# Shaping a helical minibinder to a bacterial pathogenicity locus protein

The starting design is a minibinder of 88 residues, built from highly charged helices, with no reliably predicted way of sitting on its target, a bacterial protein annotated as "pathogenicity locus". Every structure and effect described here is computed, and none is measured.

Target sequence: MNTSMQELQTIPGVGKSIARDLLDLGIRHVRDLTGRDPERLYHKLSVLRGMHIDRCVLYTFRCSVYYASRKKHDPALLKWWNWKDDKIGKTGRPSAGATTVQQRQESRPDPMGSPSWKGKS

Starting design: DDEERLERFKRRLRRAFRRIFRRFGAGREIREAALRFADYFTSEPDDEEVDRYFENFLERHSDEFARRLARALRRAFRRRLREFRRRR

Folding the sequences together gives this model.
Amino acid sequence: MNTSMQELQTIPGVGKSIARDLLDLGIRHVRDLTGRDPERLYHKLSVLRGMHIDRCVLYTFRCSVYYASRKKHDPALLKWWNWKDDKIGKTGRPSAGATTVQQRQESRPDPMGSPSWKGKS
Amino acid sequence: DDEERLERFKRRLRRAFRRIFRRFGAGREIREAALRFADYFTSEPDDEEVDRYFENFLERHSDEFARRLARALRRAFRRRLREFRRRR
Repeated sequence: MNTSMQELQTIPGVGKSIARDLLDLGIRHVRDLTGRDPERLYHKLSVLRGMHIDRCVLYTFRCSVYYASRKKHDPALLKWWNWKDDKIGKTGRPSAGATTVQQRQESRPDPMGSPSWKGKS
Repeated sequence: DDEERLERFKRRLRRAFRRIFRRFGAGREIREAALRFADYFTSEPDDEEVDRYFENFLERHSDEFARRLARALRRAFRRRLREFRRRR
């Protein structure tokens, strides 16, 4: 039904493709996102499609659950990039201005070569 | 209306991206990630959102091929966005 597709696309960052994803996950209304676990939705989608799903979709799912769960929204929390892993910590939500240390990026070590993704099978 | 205008922009953007994927020989995972990008917008994209997407894309795909591809995709995106904005 076009009505569910239209409703889901009112969520910030959810266009036609992600609205289809939500429908295929059994989400027909914005309200259906209340209380859902965005990590489980993301993993179910990966299983459903049989492929790795771009991680921005997880960030959008996090934003979508927040959107559905509140009547009023902080405009910054409607931006999907604020729902990246380094922004949400253990709480699952972006912190409001709690960072106190100067923002130096630590170098990540380069991988020491391609790790074998298997042992034996 | 505005919804139809946005959908035409997204279709033109996807078409431009597909031409670039063919030219670069982009694999399925990269093509899928980039095409979903067009669907993140429910209204006119702002420049910050575009920049954040390509930063996030390059966090996952950081080799030289991905950098060259991202530059081509970003250029195509900005061209289509300029055309979209001209209608107003």

Each trial alters the parent sequence, meaning the best design so far. Replaced residues always belong to the binder.

## Positions across the binder's helices

Trial 1 puts aspartate in place of Glu59, a helix 3 residue with no assignable contacts. The predicted outcome for binding is a decline. The shorter acid leaves the binder without a settled pose, so contacts offer no explanation.

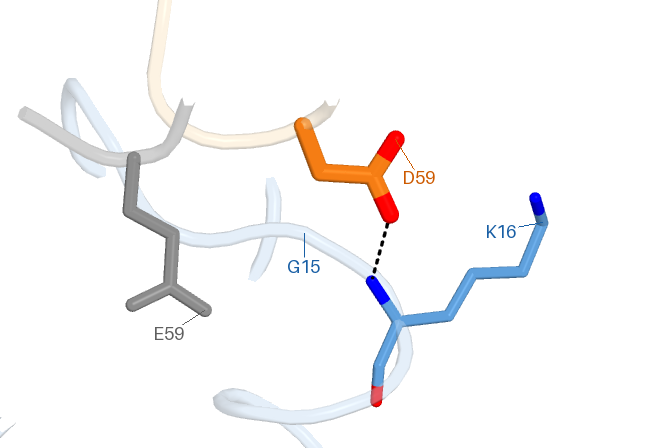
Aspartate in place of Glu59 near the target's Gly15 and Lys16, with the old side chain gray, the new one orange and target residues blue. Each close-up shows one of several predicted models, with close polar atoms joined by dashes; the text follows the consensus of the predictions, so the two can differ.

Trial 2 combines tryptophan in place of Glu7 (helix 1) with isoleucine in place of Ala33 (helix 2), neither having known partners. The variant is predicted to be affinity-lowering. The added hydrophobic bulk brings no dependable pose.

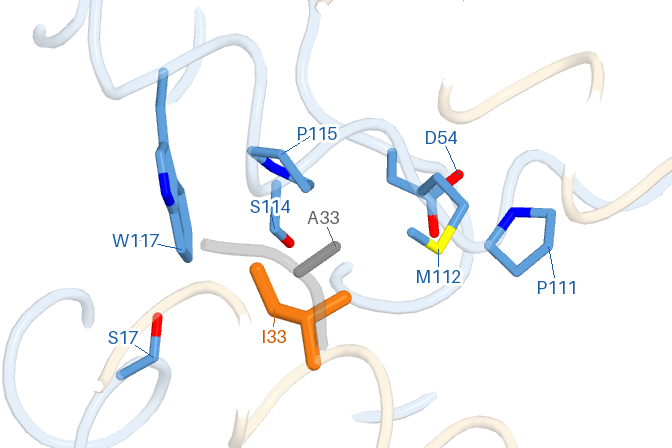
Isoleucine in place of Ala33, with target residues including Ser17 and Asp54.

Trial 3 puts asparagine in place of Asp39 on helix 2, also without known partners. Predicted affinity worsens. The charge is gone, but the pose remains too uncertain to suggest a reason.

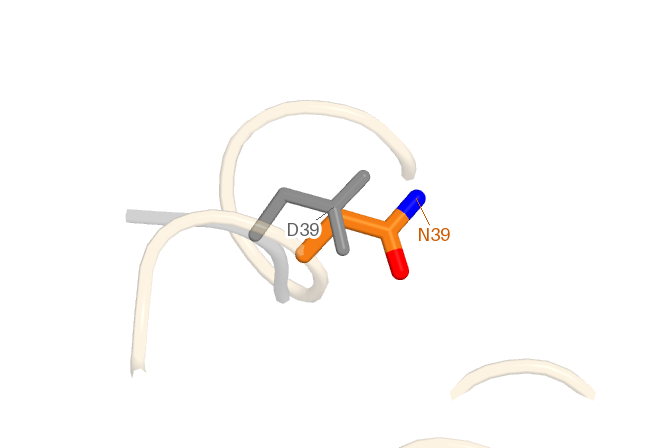
Asparagine in place of Asp39, with no target residue close enough to draw.

Trial 4 puts histidine in place of Asn56 on helix 3, again without assignable contacts. Modelled binding is far better, and the variant becomes the parent sequence. A defined pose appears, in which His56 hydrogen-bonds to the target's Asp54 and lies against Asp54, Arg55 and Cys56. A ring that offers both a flat surface and a hydrogen bond probably suits this partly polar patch.

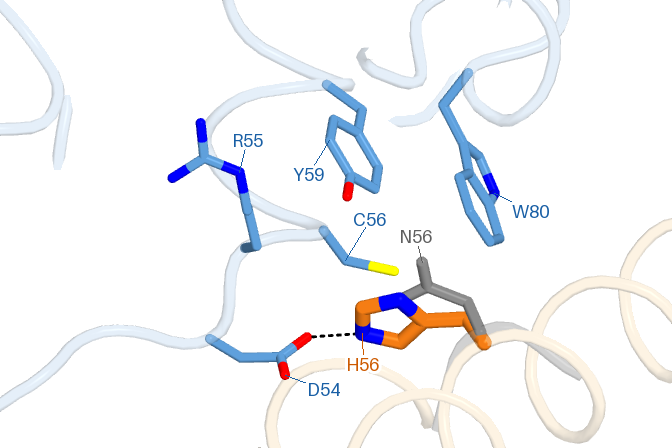
Histidine in place of Asn56, with the target's Asp54, Arg55, Cys56, Tyr59 and Trp80.

## Around the target's Trp80, Trp81 and Arg55

Trial 5 puts proline in place of Arg52, which lies on helix 3 across the target's Trp80 and Trp81, near its like-charged Lys87. Predicted affinity decreases sharply. The defined pose disappears, probably because proline both removes the long side chain and disturbs the helix.

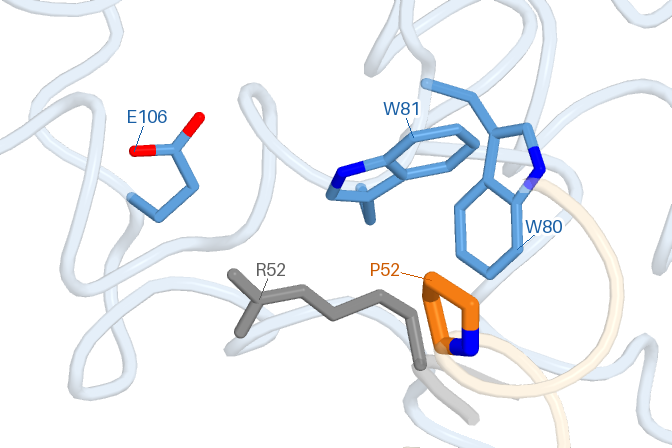
Proline in place of Arg52, with the target's Trp80, Trp81 and Glu106.

Trial 6 puts glutamine in place of both Ser43, a loop residue without lasting target contact, and Arg60, which rests on helix 3 against the target's Arg55. The predicted outcome is an improvement, and both replacements are carried forward. Neither glutamine holds a steady contact. Relief of repulsion between the arginines is plausible, although neither replacement is tested alone.

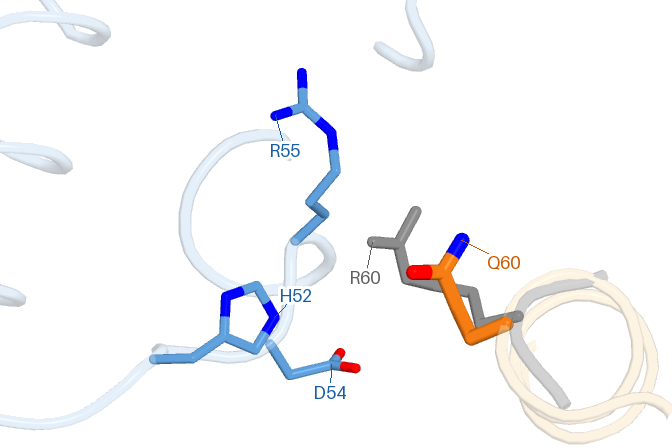
Glutamine in place of Arg60, with the target's His52, Asp54 and Arg55.

Trial 7 puts leucine in place of Glu49, which touches the target's Trp81 from helix 3. The variant is expected to be affinity-lowering. Leucine reaches both Trp80 and Trp81, but the binder's Glu7 loses its salt bridge to the target's Lys16. Extra hydrophobic contact apparently fails to repay what is lost.

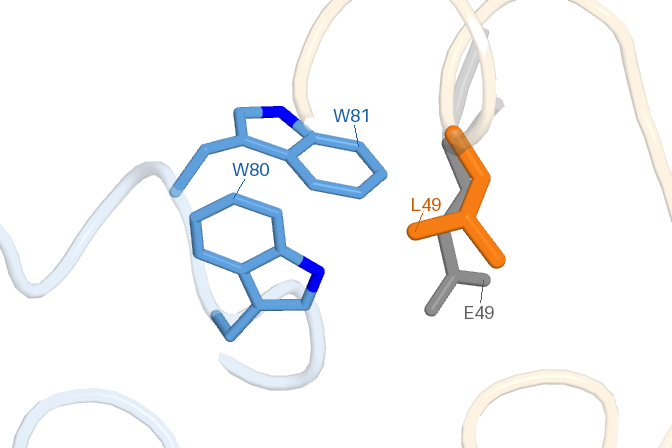
Leucine in place of Glu49, with the target's Trp80 and Trp81.

Trial 8 tries methionine in place of the same Glu49, beside the target's Trp81. Computed affinity worsens. Methionine keeps that contact, but the pose shifts: the binder's Asp39 gains a backbone hydrogen bond to the target's Gly15, and the Glu7 salt bridge again breaks. Both trials suggest that glutamate helps hold the binder's alignment.

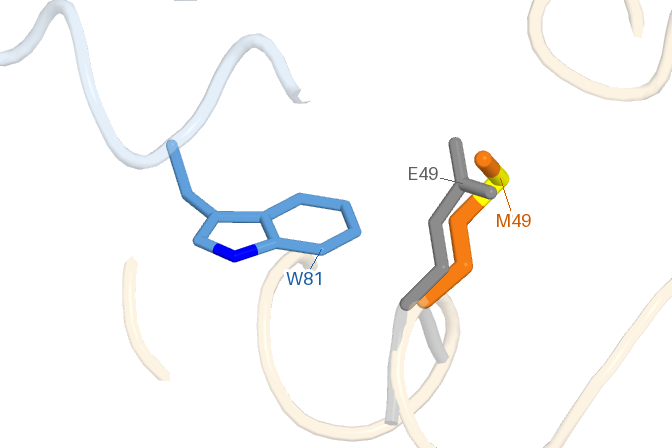
Methionine in place of Glu49, with the target's Trp81.

Trial 9 puts tyrosine in place of Arg52, which spans the target's two tryptophans. Predicted binding is far worse. Tyrosine meets the target's Trp81 and Lys84 but misses Trp80, and contacts elsewhere with its Lys16, Met51 and Asp54 are lost. The rigid ring seems a poor substitute for a flexible chain.

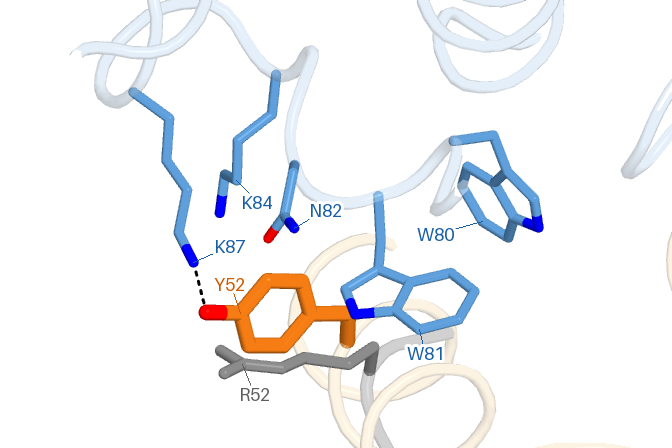
Tyrosine in place of Arg52, with the target's Trp80, Trp81, Lys84 and Lys87.

Trial 10 pairs methionine in place of Arg52 with arginine in place of Glu29, which touches the target's Met51 and His52 from helix 2. Affinity is expected to fall steeply. Of the tryptophans, methionine retains only Trp81. Arg29 finds no steady partner, and the binder's Arg28 leaves the target's Met51. Either replacement could be responsible.

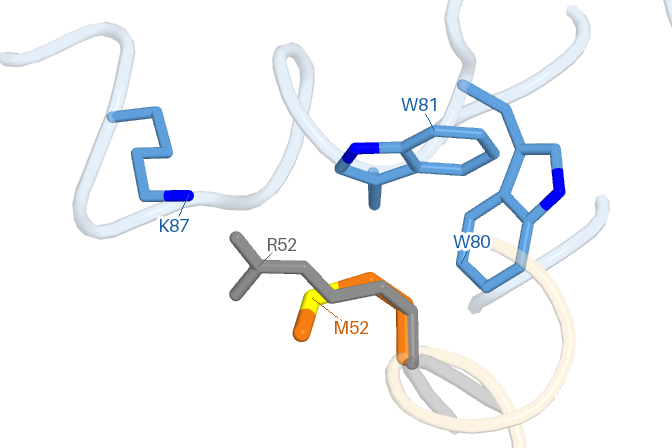
Methionine in place of Arg52, with the target's Trp80, Trp81 and Lys87.

## The target's Asp54 and the neighboring tryptophans

Trial 11 puts leucine in place of His56, which hydrogen-bonds to the target's Asp54 and touches Arg55, Cys56 and Trp80. The predicted outcome is a decline. Leucine settles among the target's Cys56, Tyr59, Trp80, Trp81 and Lys84, while the binder's Arg52 slips off Trp80. New contacts form elsewhere too, yet apparently cannot replace histidine's polar anchor.

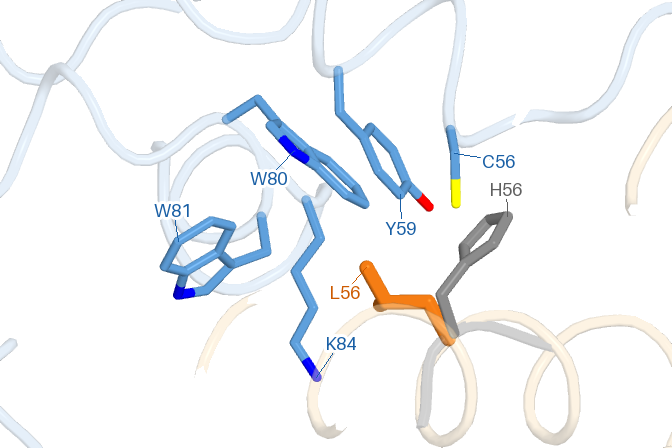
Leucine in place of His56, with the target's Cys56, Tyr59, Trp80, Trp81 and Lys84.

Trial 12 puts tyrosine in place of Ala33, which sits against the target's Asp54. The variant is modelled as strongly affinity-lowering. Tyrosine extends to the target's Cys56, but the binder's Glu29 and Arg52 lose Met51 and Trp80, respectively. The large ring probably crowds a close fit.

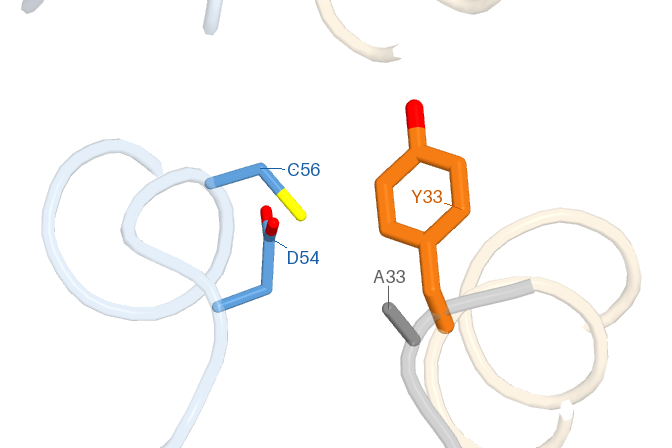
Tyrosine in place of Ala33, with the target's Asp54 and Cys56.

Trial 13 puts valine in place of Arg52, the residue lying across the target's Trp80 and Trp81. Predicted affinity worsens. Valine touches only Trp81, though the binder's Phe37 and Asp46 move against Trp80 and Trp81. No substitute so far keeps Trp80, suggesting that arginine's reach outweighs repulsion from the target's Lys87.

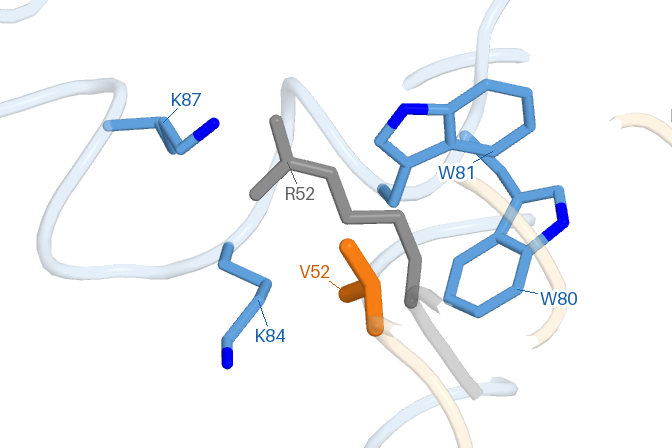
Valine in place of Arg52, with the target's Trp80, Trp81, Lys84 and Lys87.

## Helix 2 and the target's Gly13 to Asp21 stretch

Trial 14 puts lysine in place of Arg36 and glutamine in place of Asp39. Arg36 forms a salt bridge with the target's Asp21 and touches Val57, near its like-charged Arg49, while Asp39 hydrogen-bonds to the target's backbone at Lys16 and Ser17. Computed binding is far worse, and no reliable pose remains. These polar contacts probably depend on precise geometry, although the two replacements cannot be separated.

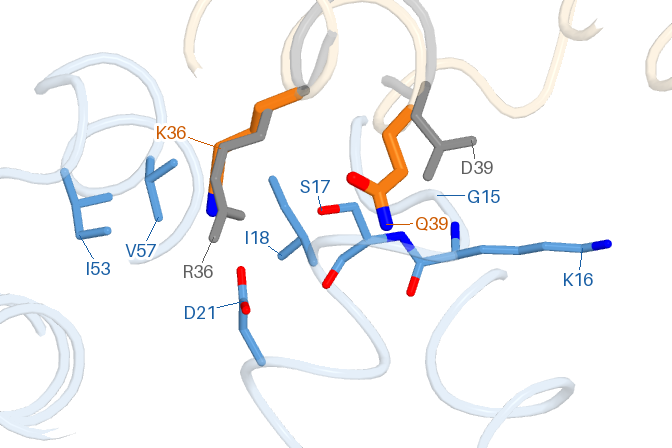
Lysine in place of Arg36 and glutamine in place of Asp39, with the target's Lys16, Ser17, Asp21 and Val57.

Trial 15 puts serine in place of Tyr40, which leans on the target's Trp80 from helix 2. Predicted affinity increases, and serine is carried forward. It only grazes the target's Gly13, Val14 and Gly15. New contact hardly explains the gain, but shedding the ring may let the helix sit more comfortably.

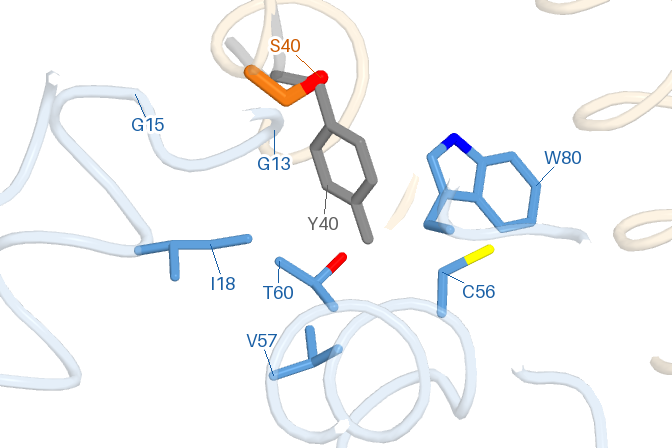
Serine in place of Tyr40, with target residues including Gly13, Gly15 and Trp80.

Trial 16 combines isoleucine in place of Phe37, which brushes the target's Trp80, with valine in place of Arg52, which covers both tryptophans. The predicted outcome is a large decline. Isoleucine skims the target's Cys56, valine again retains only Trp81, and the binder's Glu49 loses a hydrogen bond to Trp80. Losing hold of the tryptophans is a likely cause, with isoleucine's share uncertain.

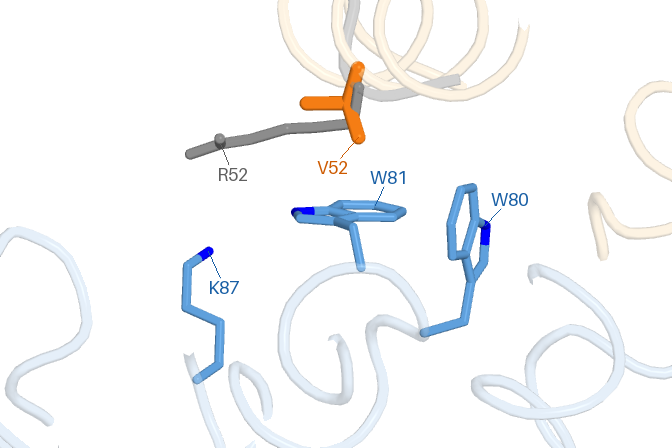
Valine in place of Arg52, with the target's Trp80, Trp81 and Lys87.

Trial 17 puts aspartate in place of Ser40, which grazes the target's Gly13 to Gly15, and tryptophan in place of Tyr53, which touches its Cys56 and Trp80 from helix 3. The variant is predicted to be affinity-enhancing, and both replacements are kept. Trp53 retains the Trp80 contact. Asp40 hydrogen-bonds to the target's backbone at Lys16, Ser17 and Ile18, and to the Ser17 side chain, taking over from the binder's Asp39. These residues begin a helix, where free backbone NH groups suit a carboxylate. That may explain the gain, but Trp53 could also contribute.

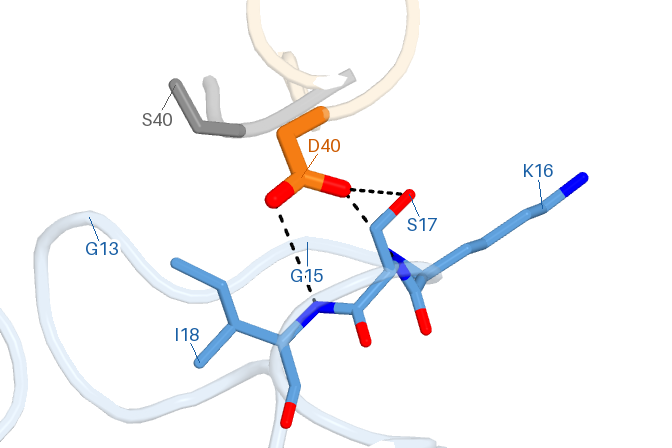
Aspartate in place of Ser40, with the target's Gly13, Gly15, Lys16, Ser17 and Ile18.

## The assembled interface

The last variant is the best overall, carrying Asp40, Gln43, Trp53, His56 and Gln60. It has a confidently modelled interface and is predicted to bind far better than the starting design.

Final design: DDEERLERFKRRLRRAFRRIFRRFGAGREIREAALRFADDFTQEPDDEEVDRWFEHFLEQHSDEFARRLARALRRAFRRRLREFRRRR

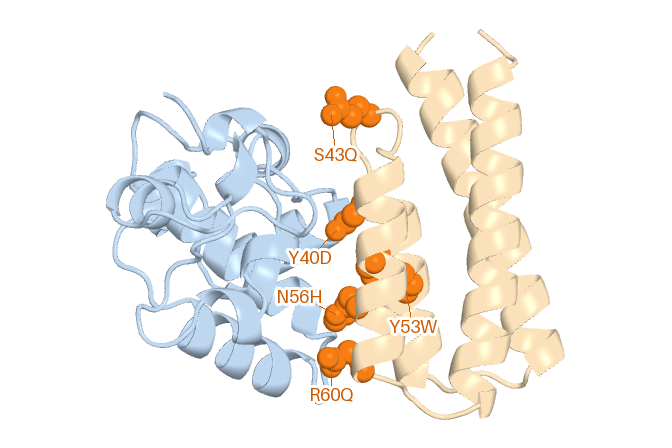
The final complex, with the target pale blue, the binder pale orange and side chains that differ from the start as orange spheres.

On helix 3, the predictions favor histidine at 56 to hydrogen-bond with the target's Asp54, and arginine at 52 to span its Trp80 and Trp81. Glutamate at 49 and an aromatic residue at 53 surround the same tryptophans, while neutral glutamine at 60 sits beside the target's Arg55.

On helix 2, they favor small alanine at 33, arginine at 36 facing the target's Asp21, and a short polar residue at 40, with aspartate able to cap the target helix beginning at Lys16. The binder's Arg28, Glu29 and Glu32 cover the target's Met51 and His52, and its Glu7 and Glu59 form salt bridges with the target's Lys16 and Lys84.

The predictions disfavor tyrosine at 33 or 40, every tested substitute for Arg52, and hydrophobic replacements at 49 or 56. On this target, well-placed polar groups and room for a close fit appear to matter more than added hydrophobic surface.